Interface mutations in an antibody Fv directed at an archaeal AsnC/Lrp protein

The target is a transcription regulator AsnC/Lrp ligand binding domain-containing protein from Archaea.

Target sequence: MVIGVTMINVLPGYEKAAYRELKNIEGIKDVYHVFGEYDFVVIIDVKDLSILNAVVDRIRESETVTATQTIIGAEL

Starting antibody, numbered sequentially along each chain: VH: QITLKESGPTLVKPTQTLTLTCTVSGFSVKRAIINWIRQPPGKALEWLGVILANDVTEYNAAFMSRLTITKDNSKNQVVLTMNNMDPVDTATYYCARVRINEYGELEVYWGQGTLVTVSS VL: DIQMTQSPSSLSASVGDRVTITCKASQDISYNLAWYQQKPGKAPKLLIYDASTRATGVPDRFSGSGYGTDFTFTISSLQPEDIATYFCQQLEDDPWTFGQGTKLEIK

The predicted pose of the binder on its target:
Amino acid sequence: MVIGVTMINVLPGYEKAAYRELKNIEGIKDVYHVFGEYDFVVIIDVKDLSILNAVVDRIRESETVTATQTIIGAEL
Amino acid sequence: QITLKESGPTLVKPTQTLTLTCTVSGFSVKRAIINWIRQPPGKALEWLGVILANDVTEYNAAFMSRLTITKDNSKNQVVLTMNNMDPVDTATYYCARVRINEYGELEVYWGQGTLVTVSS
Amino acid sequence: DIQMTQSPSSLSASVGDRVTITCKASQDISYNLAWYQQKPGKAPKLLIYDASTRATGVPDRFSGSGYGTDFTFTISSLQPEDIATYFCQQLEDDPWTFGQGTKLEIK
Repeated sequence: MVIGVTMINVLPGYEKAAYRELKNIEGIKDVYHVFGEYDFVVIIDVKDLSILNAVVDRIRESETVTATQTIIGAEL
Repeated sequence: QITLKESGPTLVKPTQTLTLTCTVSGFSVKRAIINWIRQPPGKALEWLGVILANDVTEYNAAFMSRLTITKDNSKNQVVLTMNNMDPVDTATYYCARVRINEYGELEVYWGQGTLVTVSS
Repeated sequence: DIQMTQSPSSLSASVGDRVTITCKASQDISYNLAWYQQKPGKAPKLLIYDASTRATGVPDRFSGSGYGTDFTFTISSLQPEDIATYFCQQLEDDPWTFGQGTKLEIK
């Protein structure tokens, strides 16, 4: 299993709609509206890294999304 | 070339349902951000709602009880349906696409608009 | 809802004049404000977004400023083709609301 944390910025004023878009993407476990440099943080919990990349690509396909940054979980 | 065009009836009787179609060209409607906005004669613009990918919608609360926005991806169309029309709903209706281009710049493309008159 | 109050409602000026239109939001909208130009019988055209950024292809004579609740739109040297109604719009929170407009005429 692979865990990704993706930080997302969206078009101003589209936060509510973007939240609902993100909730509809398969592979996203949790969506959080946050304060600070980004608008959202999403938790991606998927089988492997290729699926993680596909989920991130799907997020970037939304015309509401202006920036993303993904941090991939490491096993200890 | 990006274009949007509104089509539908220009005259509607009170209580009837309005159906307007926004036909788009130069882009796929599937993942596009399409807004519906209206302008009553001599008055300010009013935002009605927006549709995004996967039929995600947001509506102005003032209209949400009688408003539906849908996509037909195969026809490259967005459809506005507004129930129980009243003379105060007389307005020019626009569809508009909002996007960020490859340089990070905001672009807004408007249809020409269609005047809908609600009258007996 | 966030109300947008625009001043003045109408304005008459000469070619070459500096024109200033203001827009006040009923609550803090940060820089989430756009300015549109609308000519009779036409759809609005985006001029300024994020309070101060000119849209692609918009002449340098058009500018915007402001943050929070008070915003200003300026035409530095009025041209004959600038006859139109000008609107502000807030994009901070739904419903996205518009100012009532300023009708600009040439003397």

All structures and binding effects described here are computed predictions that have not been tested experimentally.

1. The predicted effect of heavy V98W on binding is strongly detrimental relative to the starting antibody, which remains the current lead. In CDR-H3, the valine only grazes target L11, Y14 and E63, and with tryptophan no reliable complex is obtained. The site probably lacks room for an indole ring.

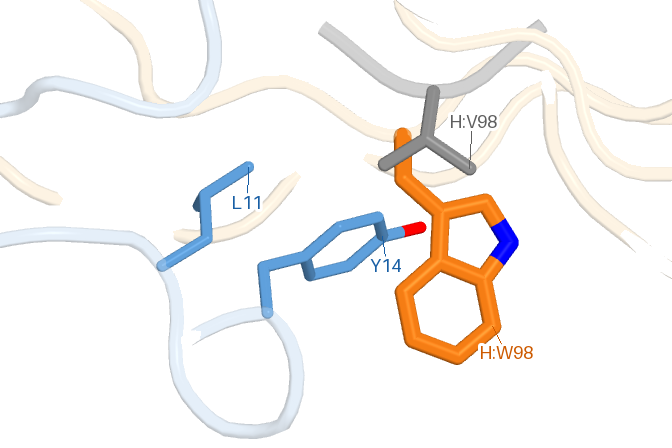
Heavy V98W near target L11 and Y14, with the old side chain in gray, the new one in orange and target residues in blue. The close-ups each come from a single predicted structure, whose polar contacts are dashed; only those that persist from model to model count as bonds in the text.

2. The mutant bearing light D94L is predicted to bind less well than the current lead and is set aside. This CDR-L3 aspartate sits just within reach of target K16. Leucine removes a complementary charge, which may explain the loss, although the mutant's binding mode is uncertain.

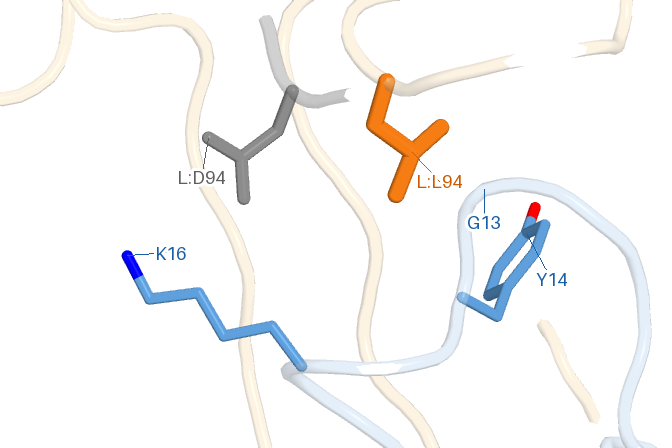
Light D94L beside target G13, Y14 and K16.

3. For heavy R97I with light E92Y, the prediction is greatly weakened binding, and neither is kept. Isoleucine cannot preserve the salt bridge from heavy R97 to target E63, whereas light E92 has only marginal contact with target G13 and E15. The bridge is the likelier cause, but the mutations are not separated and yield no dependable structure.

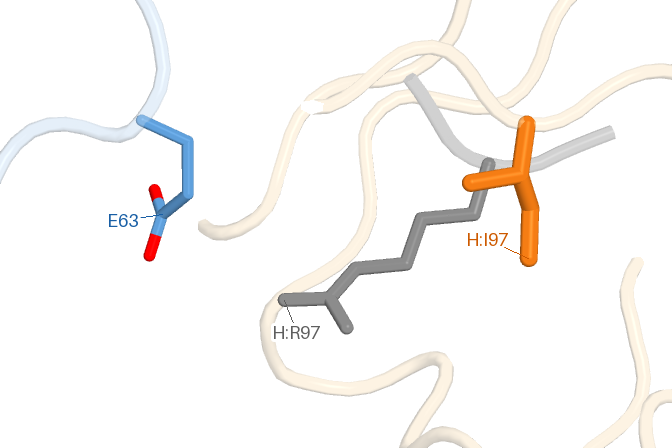
Heavy R97I opposite target E63.

4. With heavy R31N, modeled binding improves, and this mutant becomes the current lead. The CDR-H1 arginine forms a salt bridge with target E61 but lies near the like charge of target R58. Asparagine still rests against target E61 and adds a backbone-to-backbone hydrogen bond with target E63. Relief of repulsion plausibly outweighs the lost bridge.

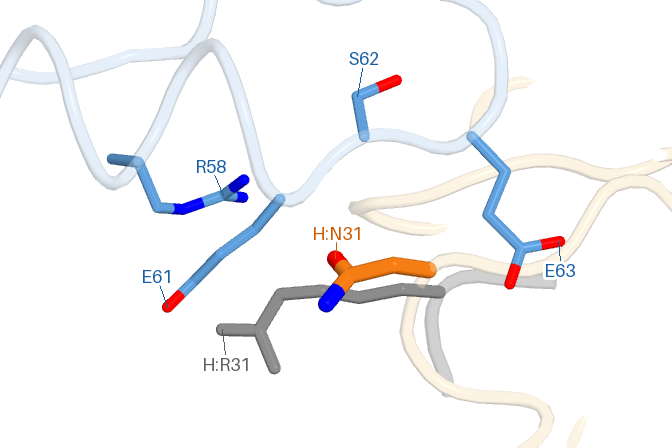
Heavy R31N among target R58, E61, S62 and E63.

5. With heavy N54T, the antibody is expected to bind about as tightly, so the current lead stands. This CDR-H2 position trades a hydrogen bond to target R58 for packing against target E21, whose contacts with heavy L52 and A53 also shift. The gains and losses appear to cancel.

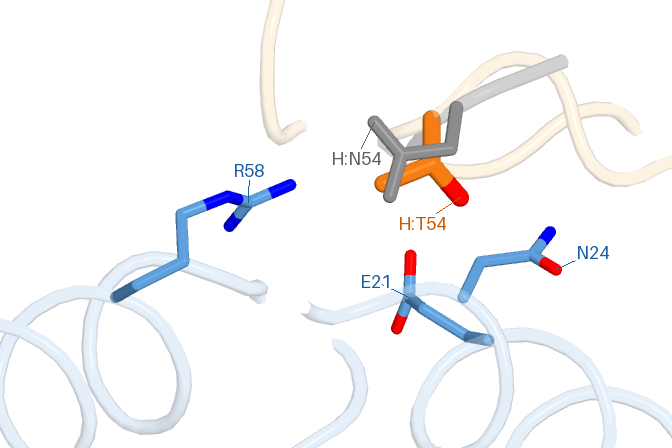
Heavy N54T with target E21, N24 and R58.

6. For the mutant carrying heavy V56I, predicted association is on par with the current lead, and valine is retained. Both side chains lie against target R20 and E21, but isoleucine touches target N24 in place of A17. Heavy E58 also gains a salt bridge to target K16, without evident net benefit.

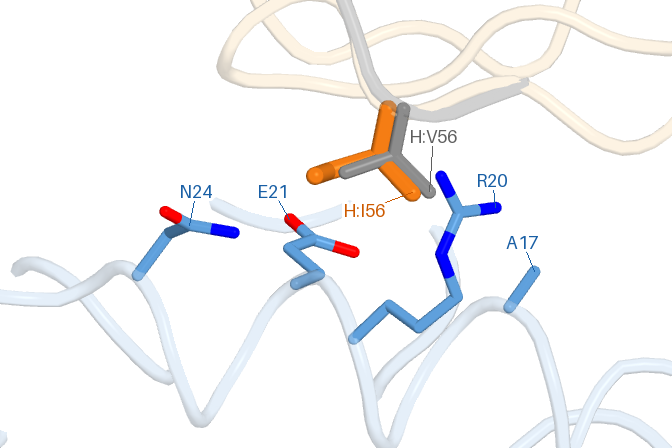
Heavy V56I along target A17, R20, E21 and N24.

7. The computed effect of heavy A53K/E58W is severely unfavorable, and the pair is dropped. In the current lead, heavy A53 contacts target E21, while heavy E58 lies against target K16 and A17 and pairs with target R20. The mutant cannot be placed with confidence. Added bulk against this helix and the lost charge pair could both contribute.

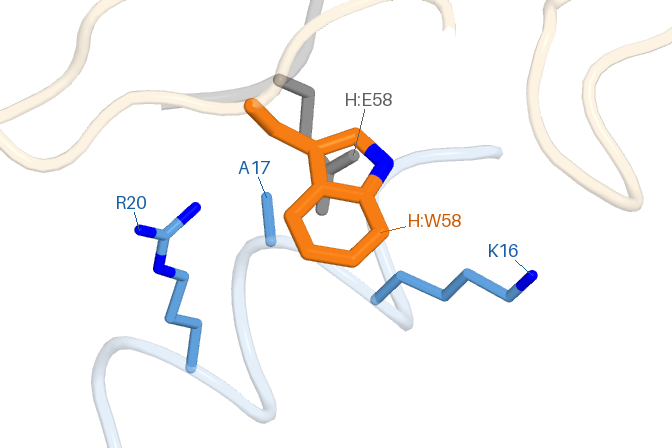
Heavy E58W facing target K16, A17 and R20.

8. The mutant bearing light N32L/L91Y is predicted to hold the target better than the current lead and replaces it. Light position 91 exchanges a backbone hydrogen bond with target G13 for packing against target P12, which light position 32 skims both before and after. Aromatic rings often sit well on proline, but the gain cannot be assigned to either mutation alone.

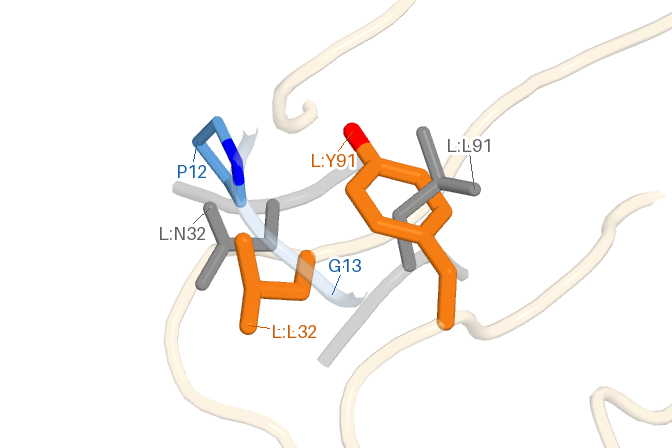
Light N32L/L91Y next to target P12 and G13.

9. For heavy L52H, the prediction is much weaker binding than the current lead, and leucine stays. It nestles against target A17 and T64, whereas histidine gives no trustworthy bound arrangement. A rigid, polar ring probably fits poorly between these small side chains.

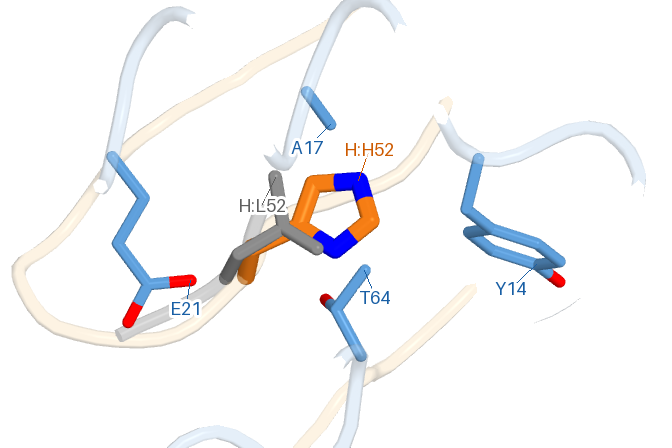
Heavy L52H amid target Y14, A17, E21 and T64.

10. With heavy A53N, modeled binding deteriorates, leaving the current lead in place. Alanine's packing against target E21 gives way to a backbone hydrogen bond to the same residue, and light W96 gains contact with target G13. These changes do not clearly explain the decline, though asparagine may be too large here.

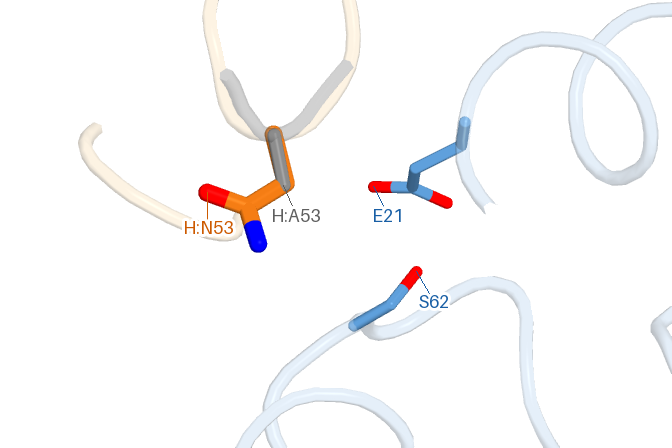
Heavy A53N near target E21 and S62.

11. With heavy I33Q and light D94Y, the antibody is expected to bind far less tightly, and both are discarded. In the current lead, heavy I33 contacts target Y14, E63 and T64, and light D94 forms a salt bridge with target K16. No credible complex emerges, perhaps because a hydrophobic contact turns polar just as a charge pair disappears.

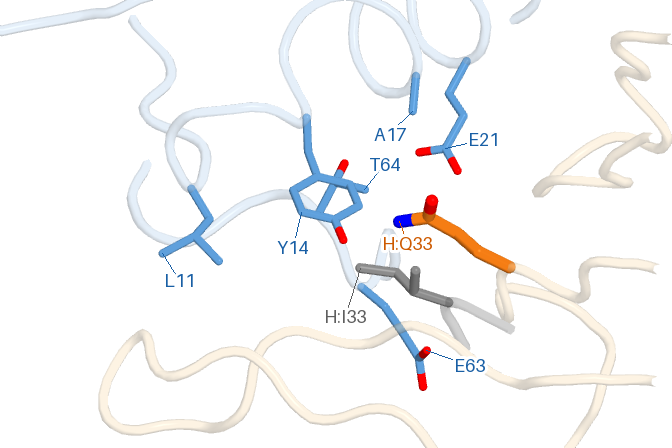
Heavy I33Q with nearby target residues, including Y14, E63 and T64.

12. For the mutant carrying heavy N31R and light W96I, predicted association is strongly disfavored, and the current lead stands. The arginine keeps contact with target E61 and E63, but isoleucine loses the tryptophan's packing against target Y14, and light D94 parts from target K16. Loss of the aromatic surface probably adds to the cost of arginine implied by mutant 4.

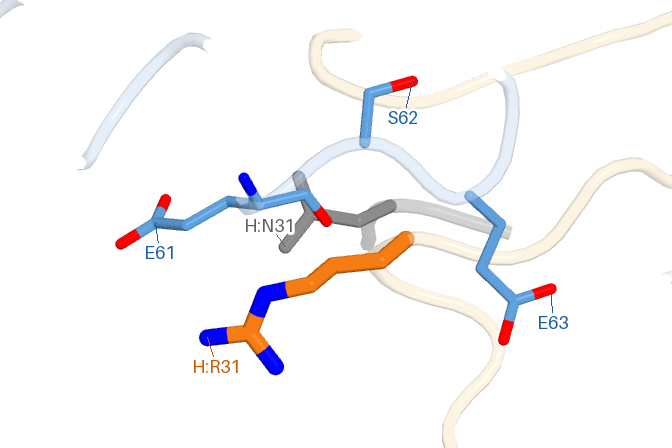
Heavy N31R beside target E61, S62 and E63.

13. The predicted effect of heavy R97N with light Y91N is detrimental, so neither enters the current lead. Heavy N97 makes no lasting contact to replace the salt bridge with target E63. Light N91 gives up ring packing on target P12 for a hydrogen bond to its backbone and contact with target G13. The new interactions apparently fail to cover the losses.

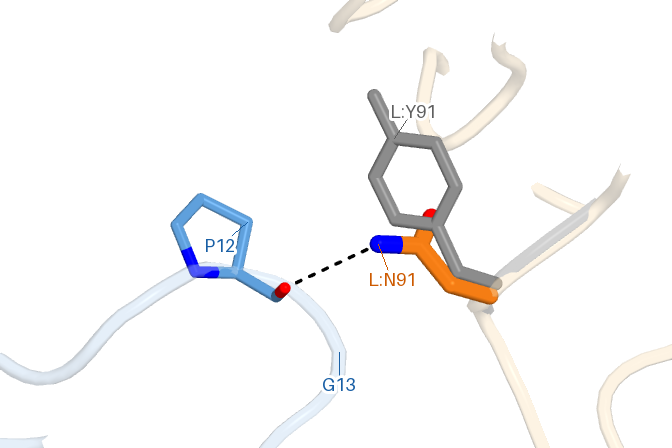
Light Y91N at target P12 and G13.

14. The mutant bearing heavy L52V is predicted to bind far better and becomes the current lead. Valine keeps the contacts with target A17 and T64 and adds target E21. Heavy A53 now meets target S62, heavy V56 meets target A17, and light W96 meets target G13. The shorter hydrophobic side chain seems to let the surrounding loops settle closer.

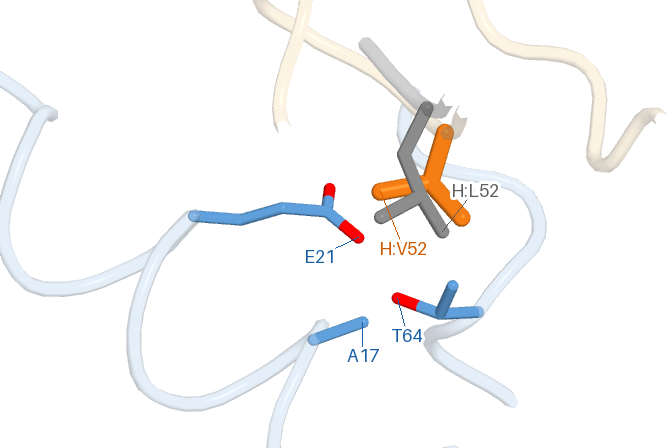
Heavy L52V among target A17, E21 and T64.

15. For heavy N54G with light Y91I, the prediction is improved binding, and both pass into the current lead. Glycine sheds the asparagine's glancing contacts with target E21, I25 and R58. Isoleucine only brushes target P12 and G13, where tyrosine lies against the proline. The contacts do not account for this gain, and neither mutation is isolated.

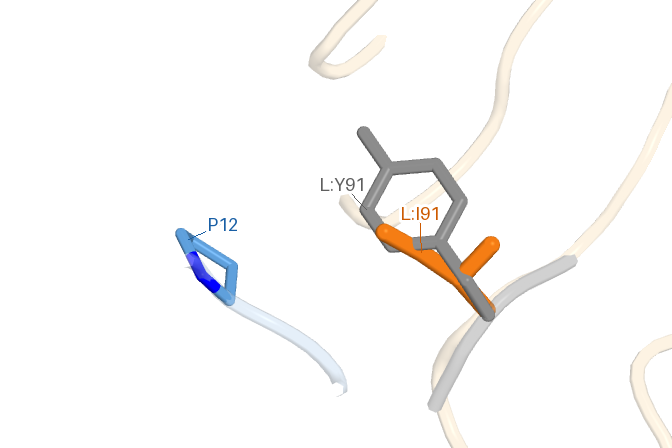
Light Y91I next to target P12.

16. With heavy I33L/V52A, modeled binding falls below that of the current lead, and the pair is not retained. Leucine preserves the contacts with target Y14, E63 and T64, but alanine loses target A17 and T64, keeping only E21. Heavy L106 also leaves target L11. Alanine may underfill its site, although the altered branching at heavy position 33 could matter too.

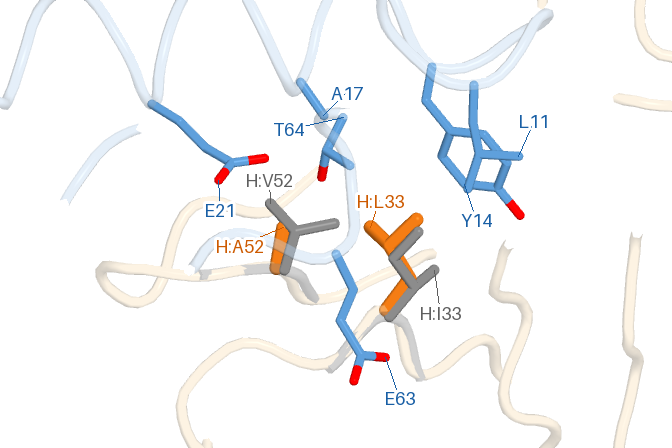
Heavy I33L/V52A facing target L11, Y14, A17, E21, E63 and T64.

17. With heavy N31R/L106Y, the antibody is expected to bind less tightly, and the current lead is unchanged. Tyrosine, like leucine, rests on target L11. Arginine recovers its salt bridge with target E61 but again approaches target R58. Repulsion would agree with mutant 4, though a cost from tyrosine cannot be excluded.

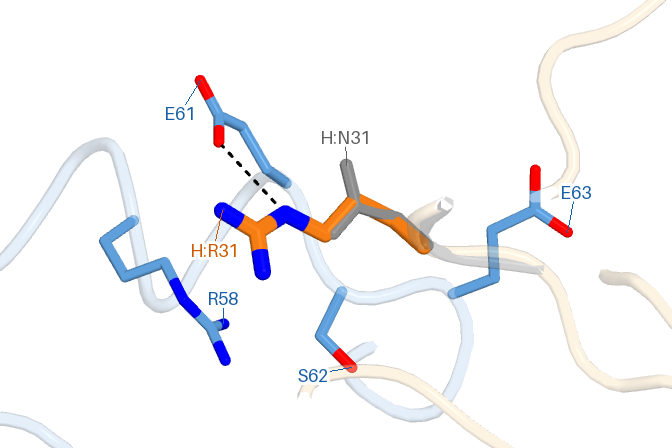
Heavy N31R among target R58, E61, S62 and E63.

18. For the mutant carrying heavy A53S and light D94G, predicted association roughly matches the current lead, and neither is adopted. Serine maintains contact with target S62 and adds hydrogen bonds to target E21 and R58, while glycine forfeits the salt bridge to target K16. The effects may offset each other, or both may be small.

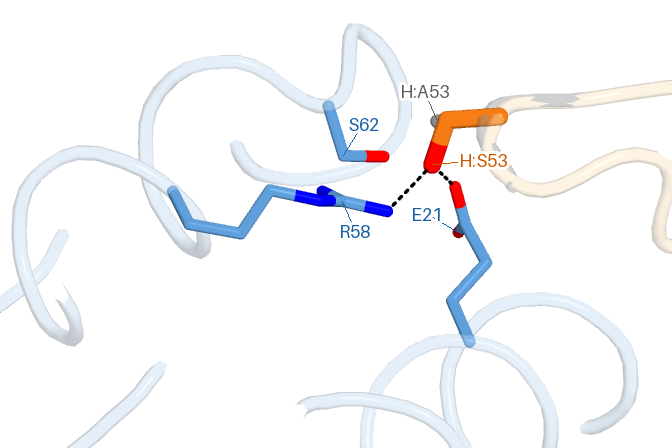
Heavy A53S with target E21, R58 and S62.

The best design overall is mutant 15, which differs from the starting antibody by heavy R31N/L52V/N54G and light N32L/L91I. Its interface is modeled with confidence, and it is predicted to bind far better than the start.

Final sequence: VH: QITLKESGPTLVKPTQTLTLTCTVSGFSVKNAIINWIRQPPGKALEWLGVIVAGDVTEYNAAFMSRLTITKDNSKNQVVLTMNNMDPVDTATYYCARVRINEYGELEVYWGQGTLVTVSS VL: DIQMTQSPSSLSASVGDRVTITCKASQDISYLLAWYQQKPGKAPKLLIYDASTRATGVPDRFSGSGYGTDFTFTISSLQPEDIATYFCQQIEDDPWTFGQGTKLEIK

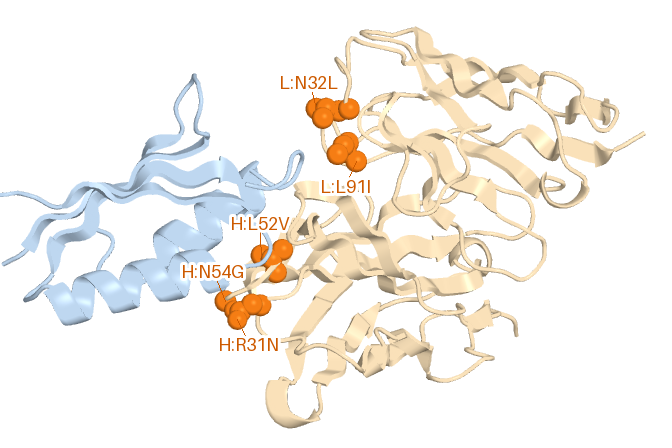
The whole final complex, with the target in pale blue, the antibody in pale orange and side chains that differ from the start as orange spheres.

Against this target, the predictions favor compact hydrophobic side chains at the heart of the interface. The clearest case is valine at heavy position 52, against target A17, E21 and T64. Around target Y14, the modeled interface relies on heavy I33, heavy V98, a hydrogen bond from heavy N35 and the aromatic ring of light W96. Heavy I100 and L106 cover target L11. Nonpolar residues at light positions 32 and 91, near target P12, and glycine at heavy position 54 accompany predicted gains, though only in paired mutations.

Among polar contacts, the predictions favor heavy R97 opposite target E63, heavy E58 opposite target R20 and light D94 opposite target K16, although glycine can replace the last when heavy S53 is present. Heavy position 31 does better with neutral asparagine than with a positive charge near target R58, and heavy position 53 is best kept small. They argue against tryptophan at heavy position 98, histidine at heavy position 52 and bulky uncharged replacements for the salt-bridging residues.